Antibody variants against a bacterial thioesterase domain-containing protein

The site on this bacterial thioesterase domain-containing protein poses a problem of mixed charge. Glutamates and aspartates lie among arginines, a lysine and a tyrosine, and a binder must compensate for the water it strips from each polar group it covers.

Target sequence: MQFTTFNEQVAEQLKSAAETTGGLAGYLGFRHTEFAAGRLVAEMDARDDLKTPFGNLHGGCLSAMVDHCLGVVFYPVIPLGSWVATTEFKLNLLRPVSSGTCVATAEIIALGRTSGVARIDICNDGRAVCVRPREPSPSSHRRRAPDVGKENRRFVGSCGRARAHGRRAGAGRRPLPL

Starting antibody Fv: VH: QVQLQESGPGLVKPSETLSLTCTVSGFSVSSYNLHWVRQAPGKGLEWLGVIDNDGTTYYNTPFTSRLTISVDTSKNQFSLKLSSVTAADTAVYYCARAAPRFLLHWGQGTLVTVSS VL: EIVLTQSPDFQSVTPKEKVTITCRASQSVISFLHWYQQKPDQSPKLLIKHASVRASGIPSRFSGSGSGTDFTLTINSLEAEDAATYYCQQSVSKLRTFGQGTKLEIK

Predicted complex (target, then binder):
């Protein structure tokens, strides 16, 4: 996918912003290792205090990682002063994580004026553990109407500014910072 | 390949300013948080400070009045200045790159001796 | 200031034995506690990150555990090459601190 702009300073600032002592991203210890136009790579260590009593990383940590990536990947390629709010994502947890590092790769697959879609895949030690692209439904043959539970989007994010006109200055409110 | 290398005078007189430069390759100094750590002979590691990629500095409390960490993006270097040195500042000085909560890449270290 | 106290300061050990090193923090560091190995005349090398996660390339005989204030580095079946000084370091604060170090020597 091609992008008309890439704000390298925004990307560089966001690479260090995850090193906070507060907030969920800081508590989970996210770090950004690559940030290019429409692409973010983030990491989170599967430390023992994030595990269930069964010794596996809590699935909620992977969910938080997906939501974090959806909320961050768009900023270098959208207008300054805009902000992003996740509207939905579907999480497919493929394998348990018991050790090592989780690596999320986020890629923007669609970017409109008021919304965007990104795909996020998480691997642990080279194995996919969260969110694999689902193959498109094999067919829509006439034998029956397809059950629509086959929408093959794994993650959907949105971006934009809340305005009286939807995404521009409106009822006198400035965009709120994060 | 990520590399960091310290350079500067090996000998500094008491009361003068110790000045070191860390030259980096394989990354931009503007993209990472960059640390200085020292180790007196036969002693443990002592964290000195960090400069974040936005230019903000944080210094270990005993050094707040004497320590300056700065970045030169045009040379891809960052530096340490420690003023009013004494023999207690004799140490091996290391530069390191954070990831960002732990120090993954270290320079080789350079010994600075403070002596008359 | 967050003080990290390691124990023991020094230990003479026999190859193949299990070695346990502790690090106690003066206040909670959650799991933002890291372990480094430093061999003579070398730079420190990251060993364990976030209390329990081995860094890349670190042998499985090294493990870390703990959260909050009490942390342990364990070496199962010590090798001769593990003779080094070991440091814990916290990063819950921007103002990092190191433990005083634990030196392991081979008998």
């Amino acid at each position: 996918m091609q992008f008309t702009t890439f704000n390298e300073q925004v990307a560089e600032q966001l690479k260090s912003a995850a090193e906070t002592t507060g907030g969920l991203a800081g508590y989970l210890g996210f770090r950004h290792t690559e940030f290019a136009a429409g692409r973010l790579v983030a990491e989170m260590d599967a430390r023992d205090d994030l595990k269930t009593p069964f010794g596996n990383l809590h699935g909620g940590c992977l969910s938080a990682m997906v939501d974090h990536c959806l909320g961050v990947v768009f900023y270098p390629v959208i207008p300054l002063g805009s902000w992003v709010a996740t509207t939905e994502f579907k999480l497919n947890l493929l394998r348990p994580v018991s050790s090592g590092t989780c690596v999320a790769t986020a890629e923007i697959i669609a970017l409109g004026r008021t919304s965007g879609v990104a795909r996020i895949d998480i691997c642990n030690d080279g194995r996919a553990v969260c969110v694999r692209p689902r193959e498109p439904s094999p067919s829509s043959h006439r034998r029956r109407a397809p059950d629509v539970g086959k929408e093959n989007r794994r993650f959907v994010g949105s971006c934009g500014r809340a305005r009286a006109h939807g995404r521009r200055a409106g009822a006198g409110r400035r965009p709120l910072p994060l | 390949q990520v590399q960091l290398q310290e350079s500067g005078p090996g000998l500094v007189k008491p009361s003068e300013t110790l000045s070191l430069t860390c030259t980096v390759s394989g990354f931009s100094v503007s993209s990472y948080n960059l640390h200085w750590v020292r180790q007196a002979p036969g002693k443990g590691l002592e964290w000195l400070g960090v400069i974040d990629n936005d230019g903000t500095t944080y210094y270990n409390t005993p050094f707040t009045s004497r320590l300056t960490i700065s970045v030169d993006t045009s040379k891809n270097q960052f530096s340490l200045k420690l003023s009013s040195v004494t023999a207690a500042d004799t140490a091996v000085y290391y530069c390191a790159r954070a990831a960002p909560r732990f120090l993954l890449h270290w320079g080789q270290g350079t010994l600075v001796t403070v002596s008359s | 200031e967050i003080v990290l106290t390691q124990s023991p300061d020094f230990q003479s050990v026999t190859p193949k034995e299990k070695v346990t090193i502790t690090c106690r923090a003066s206040q909670s560091v959650i799991s933002f506690l890291h372990w480094y190995q430093q061999k003579p005349d070398q730079s420190p090398k990251l060993l364990i990150k976030h209390a329990s996660v081995r860094a890349s390339g670190i042998p499985s005989r090294f493990s870390g555990s703990g959260s909050g204030t009490d942390f342990t580095l364990t070496i199962n079946s010590l090798e001769a090459e593990d003779a080094a000084t070991y440091y814990c370091q916290q990063s819950v604060s921007k103002l990092r601190t190191f433990g005083q170090g634990t030196k392991l020597e081979i008998k």

Residues are numbered sequentially along each chain, not by an antibody scheme. Each trial mutates the working design, the best variant so far, and is compared with it. All structures and changes in binding are predictions, not measurements.

Trial 1 combines heavy-chain S30K + light-chain S31M. All told, the variant is predicted to bind more weakly, and both mutations are dropped. Heavy-chain Ser30 only grazes target Glu12, whereas light-chain Ser31 rests against target Arg47 and hydrogen-bonds to target Asp49. Methionine cannot donate that bond and needs more room, but the variant has no reliable structure, and neither mutation can be blamed alone.

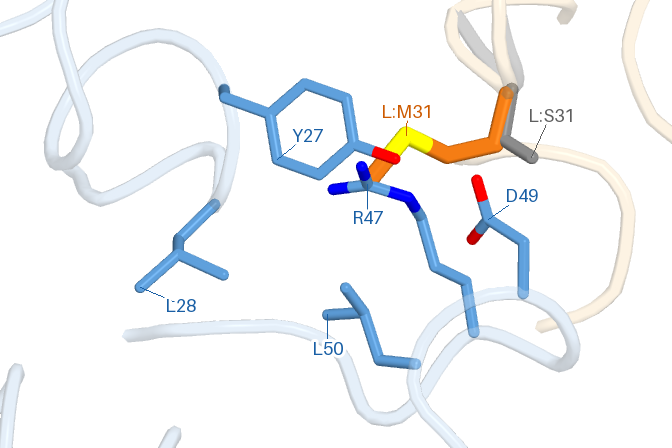
Light-chain S31M, overlaid on the earlier pose near target Tyr27, Arg47 and Asp49, with the old side chain gray, the new one orange and target residues blue. Only one of the repeated predictions is pictured each time, with dashes for its possible hydrogen bonds; the text follows the consensus of the predictions, so the two can differ.

Trial 2 makes heavy-chain D54T. Given this mutation, the variant is expected to roughly equal the working design in binding, and Asp54 stays. Neither side chain holds a steady contact with the target, which may explain the tolerance. Elsewhere, heavy-chain Asn53 gains packing against target Ser16, while light-chain Lys94 loses its salt bridge to target Glu19.

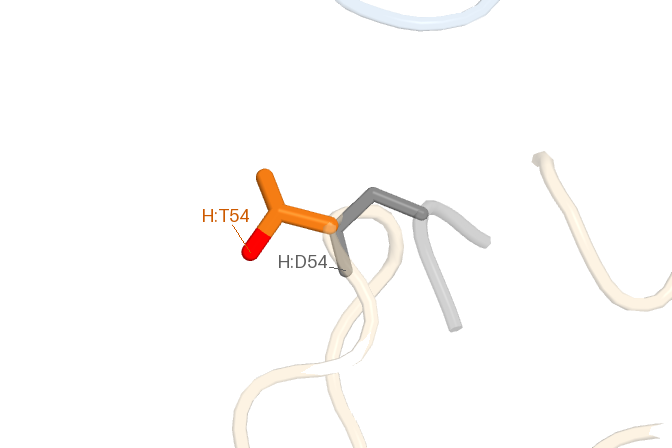
Heavy-chain D54T, with no target residue close enough to be drawn.

Carrying light-chain K49I in trial 3, the binder forms a weaker predicted interaction than the working design, so Lys49 is retained. Although this framework lysine sits near the like charge of target Arg31, it packs and forms a salt bridge with target Asp45 and hydrogen-bonds to target Thr101. The variant cannot be placed with confidence, but losing those polar bonds probably costs more than relieving the repulsion returns.

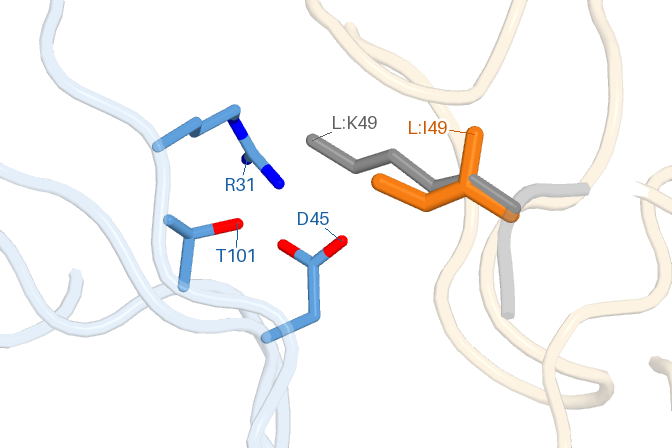
Light-chain K49I, overlaid on the earlier pose, with target Arg31, Asp45 and Thr101.

Trial 4 introduces light-chain I30E. Overall, the variant is computed to bind more weakly and is set aside. Ile30 lies against target Tyr27, a natural partner for a nonpolar side chain. The glutamate's position is uncertain, but it would plausibly cover the ring less well and bring negative charge toward target Asp49.

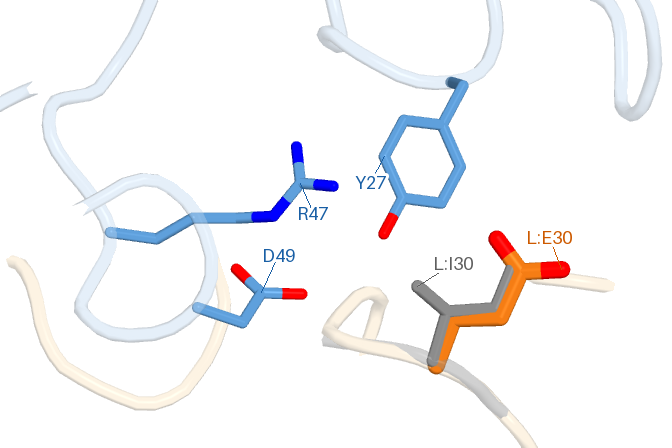
Light-chain I30E, overlaid on the earlier pose, with target Tyr27, Arg47 and Asp49.

Given heavy-chain N33Q + light-chain F32Y in trial 5, the variant is expected to fall short of the working design in binding, and neither mutation is kept. Heavy-chain Asn33 hydrogen-bonds to target Glu19, and light-chain Phe32 packs against target Tyr27. An added methylene or hydroxyl could disturb a close fit, but no dependable model emerges, and the two effects are not separated.

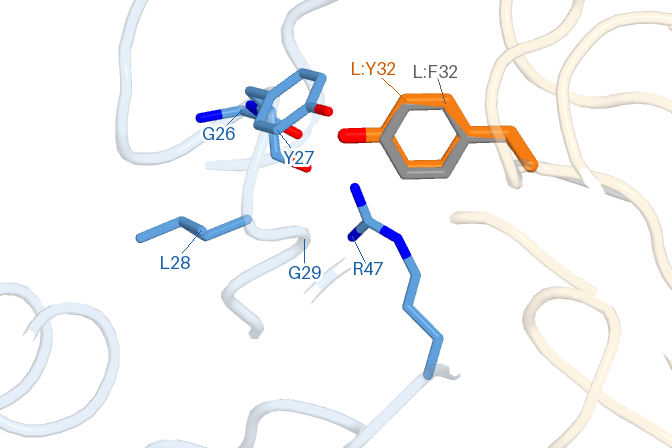
Light-chain F32Y, overlaid on the earlier pose, with target Gly26, Tyr27, Gly29 and Arg47.

Trial 6 pairs heavy-chain P100S + light-chain R96Y. With both, the modelled interaction is weaker, and the working design stands. Heavy-chain Pro100 packs against target Glu19 and Arg31, and light-chain Arg96 forms a salt bridge with the same glutamate. Tyrosine cannot replace that charge, a plausible cause, although the new contacts are unresolved and the serine may also contribute.

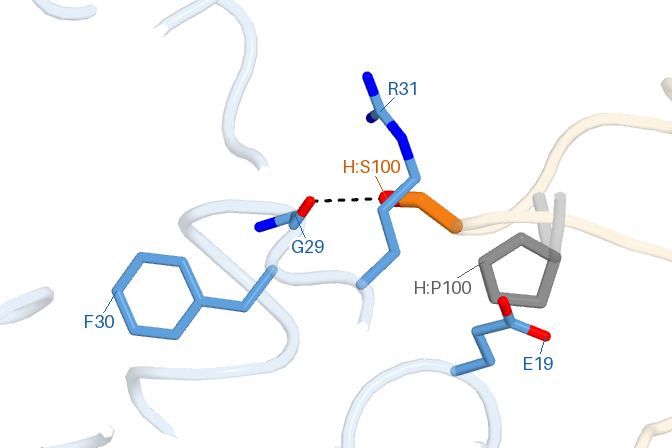
Heavy-chain P100S with target Glu19, Gly29, Phe30 and Arg31.

Trial 7 makes heavy-chain F102Y. On balance, the variant is predicted to bind more weakly, so Phe102 remains. Its ring lies against target Arg31, as aromatic rings often do with arginine. Tyrosine keeps the ring, which suggests that the added hydroxyl is poorly accommodated, though there is no trustworthy pose to show how.

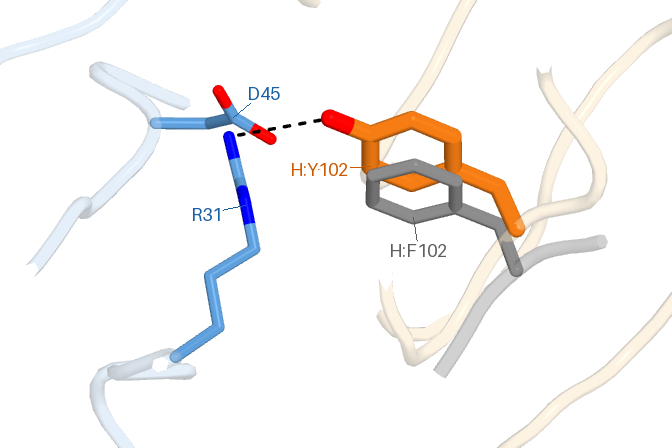
Heavy-chain F102Y with target Arg31 and Asp45.

With heavy-chain S31F in trial 8, the variant is expected to bind about as well as the working design, and it is not adopted. Ser31 hydrogen-bonds to target Glu12. Phenylalanine instead packs against target Gln9, Glu12 and Gln13 and makes a backbone hydrogen bond to target Ser16, while heavy-chain Tyr32 picks up a bond to Glu12. These gains may be offset across the interface, where light-chain Ser52 loses target Asp48 and light-chain Val53 loses target Arg47.

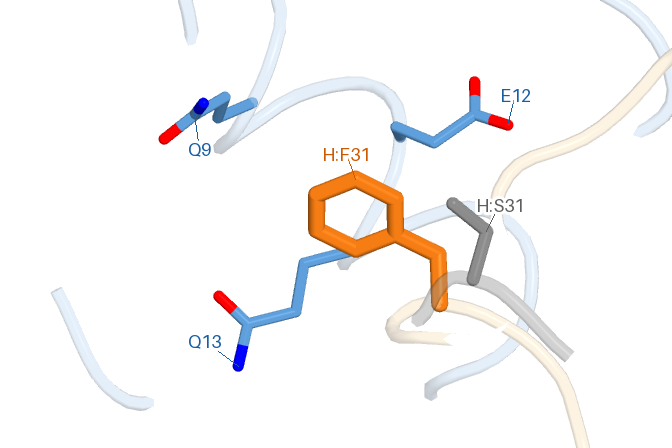
Heavy-chain S31F, with the old binder overlaid on the new pose beside target Gln9, Glu12 and Gln13.

Carrying heavy-chain A99H in trial 9, the binder forms a stronger predicted interaction, and this variant becomes the working design. Alanine and histidine alike only brush target Arg31 from this CDR-H3 position, and heavy-chain Ser31 loses its hydrogen bond to target Glu12. The contacts do not explain the gain.

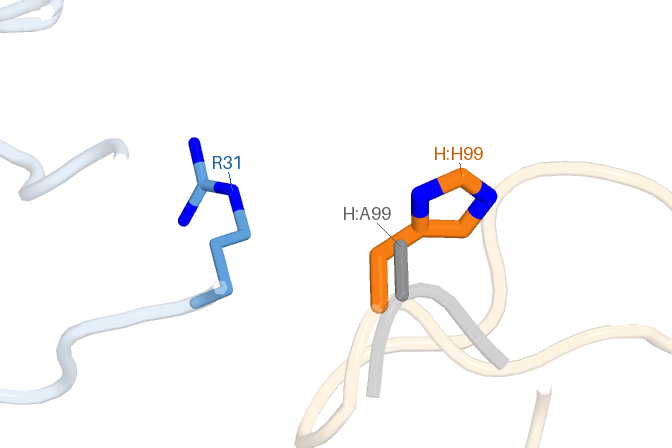
Heavy-chain A99H with target Arg31.

Trial 10 introduces light-chain K94L. All told, the variant is computed to bind more weakly and is discarded. Lys94 packs against target Glu19 and forms a salt bridge with it, while leucine, which is not reliably placed, offers no charge. Lost charge pairing is a reasonable but incomplete explanation, since the bridge lapses without evident cost in trial 2, where the lysine itself remains.

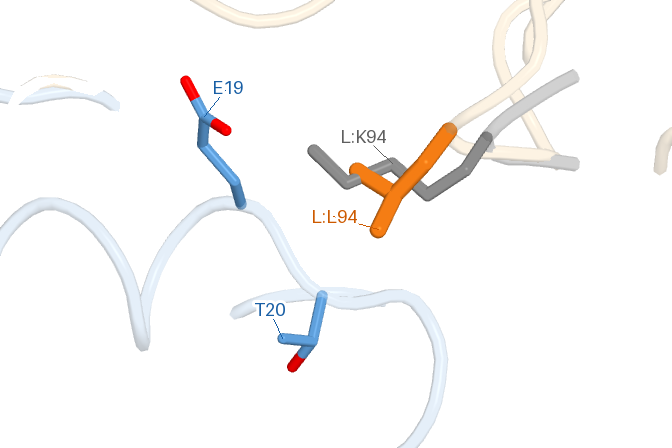
Light-chain K94L with target Glu19 and Thr20.

Given light-chain S52R in trial 11, binding is expected to fall far short of the working design's, and Ser52 is kept. This serine sits against target Asp48 and hydrogen-bonds to its backbone. An arginine might seem suited to a neighbouring aspartate, but it is probably too long for so close an approach. The variant's own arrangement remains uncertain.

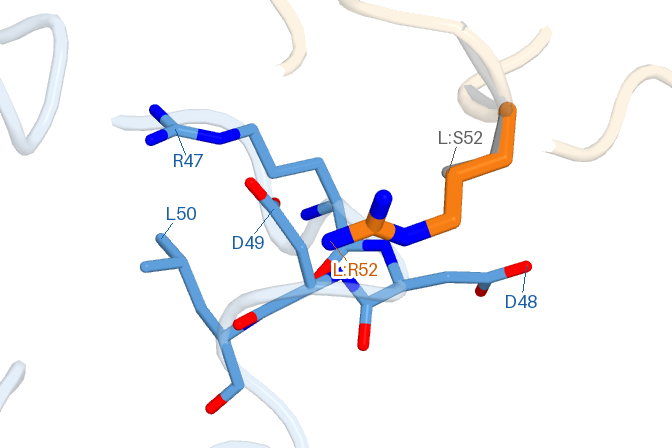
Light-chain S52R, overlaid on the earlier pose, with target Arg47, Asp48 and Asp49.

Trial 12 makes heavy-chain P100G. The resulting interaction is predicted to be stronger than the working design's, and the mutation is carried forward. Glycine gives up most of proline's packing against target Glu19 and Arg31. However, heavy-chain His99 now packs against target Arg31 and hydrogen-bonds to target Glu43, and heavy-chain Asn53 gains a bond to target Glu12. A more flexible backbone may let the histidine settle against the target. The serine of trial 6 is no direct comparison, as it comes with light-chain R96Y and without that histidine.

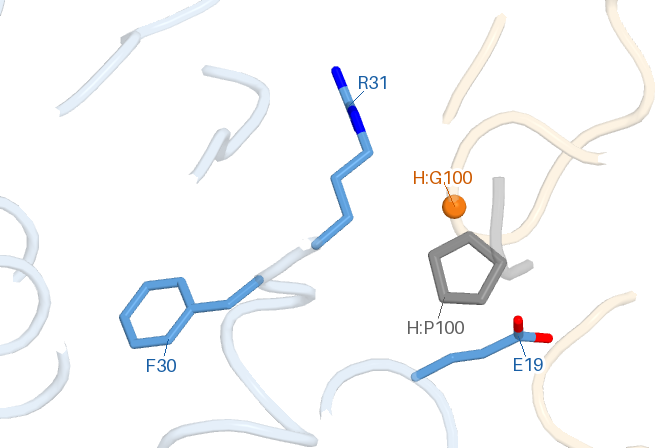
Heavy-chain P100G with target Glu19, Phe30 and Arg31.

Trial 13 introduces light-chain S31N. Overall, the variant is predicted to bind far more weakly and is dropped. Ser31 still contacts target Arg47 and hydrogen-bonds to target Asp49, whereas the asparagine's contacts cannot be assigned. Since asparagine can also donate hydrogen bonds, size or shape is the likelier problem, consistent with the methionine variant of trial 1.

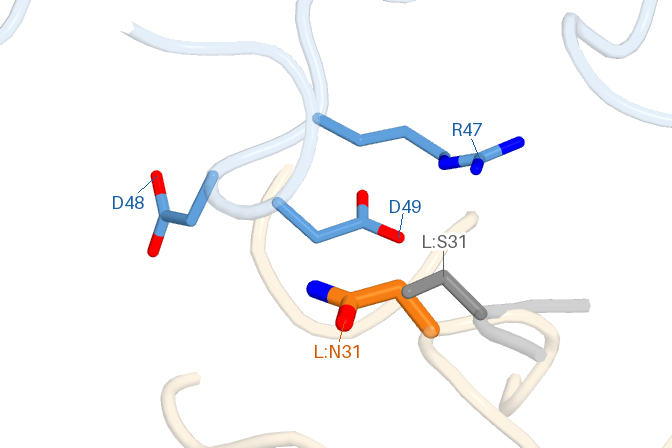
Light-chain S31N with target Arg47, Asp48 and Asp49.

Trial 14 combines heavy-chain S31K + light-chain S31A. Given the pair, the variant is expected to surpass the working design in binding, and both are kept. Heavy-chain Ser31, by now making a backbone hydrogen bond to target Lys15, gives way to a lysine that forms salt bridges with target Glu8 and Glu12. Light-chain Ala31 stays against target Arg47 but forfeits the bond to target Asp49, and heavy-chain Arg101 loses its packing against target Glu19. The new salt bridges plausibly outweigh these losses while the small alanine still fits, but neither mutation is tested alone.

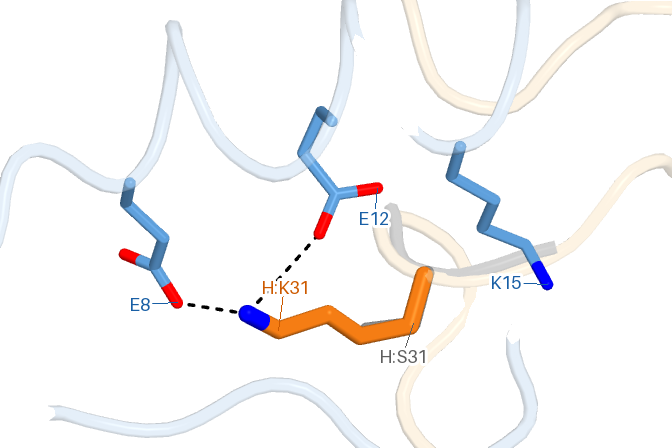
Heavy-chain S31K with target Glu8, Glu12 and Lys15.

The best design overall carries heavy-chain S31K + A99H + P100G and light-chain S31A. It is predicted to bind far more strongly than the starting design, and its interface is modelled with confidence.

Final sequence: VH: QVQLQESGPGLVKPSETLSLTCTVSGFSVSKYNLHWVRQAPGKGLEWLGVIDNDGTTYYNTPFTSRLTISVDTSKNQFSLKLSSVTAADTAVYYCARAHGRFLLHWGQGTLVTVSS VL: EIVLTQSPDFQSVTPKEKVTITCRASQSVIAFLHWYQQKPDQSPKLLIKHASVRASGIPSRFSGSGSGTDFTLTINSLEAEDAATYYCQQSVSKLRTFGQGTKLEIK

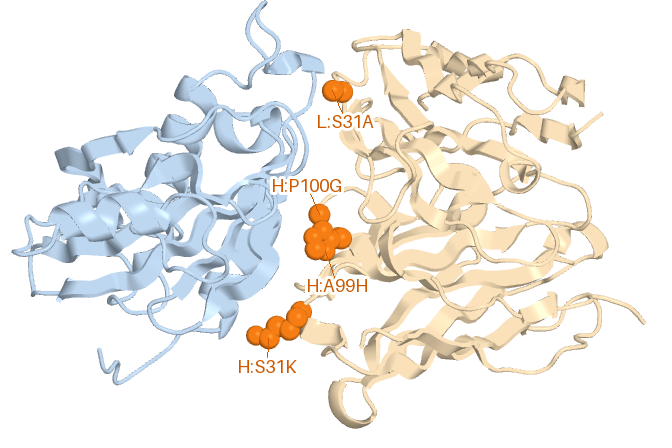
The whole final complex, with the target pale blue, the binder pale orange and the side chains that differ from the start as orange spheres.

On the heavy chain, the predictions favor positive charge and hydrogen-bond donors facing the target's helical glutamates: Lys31 for target Glu8 and Glu12, Asn53 for Glu12, and Asn33 for Glu19. In CDR-H3 they favor His99 and Phe102 against target Arg31, with a flexible Gly100, while Arg101 bonds to the target backbone. Light-chain Lys94 and Arg96 appear worth keeping positive, although neither holds its salt bridge to target Glu19 in the final model and Arg96 is changed only in a pair.

Elsewhere on the light chain, the predictions favor nonpolar Ile30 and Phe32 against target Tyr27, Lys49 with His50 and Val53 around target Asp45, and small side chains at positions 31 and 52 beside the target's Arg47 to Asp49 loop. They weigh most heavily against enlarging those two small residues, and also against a negative charge at light-chain position 30, an aliphatic replacement for light-chain Lys49 or Lys94, and a hydroxyl on heavy-chain Phe102.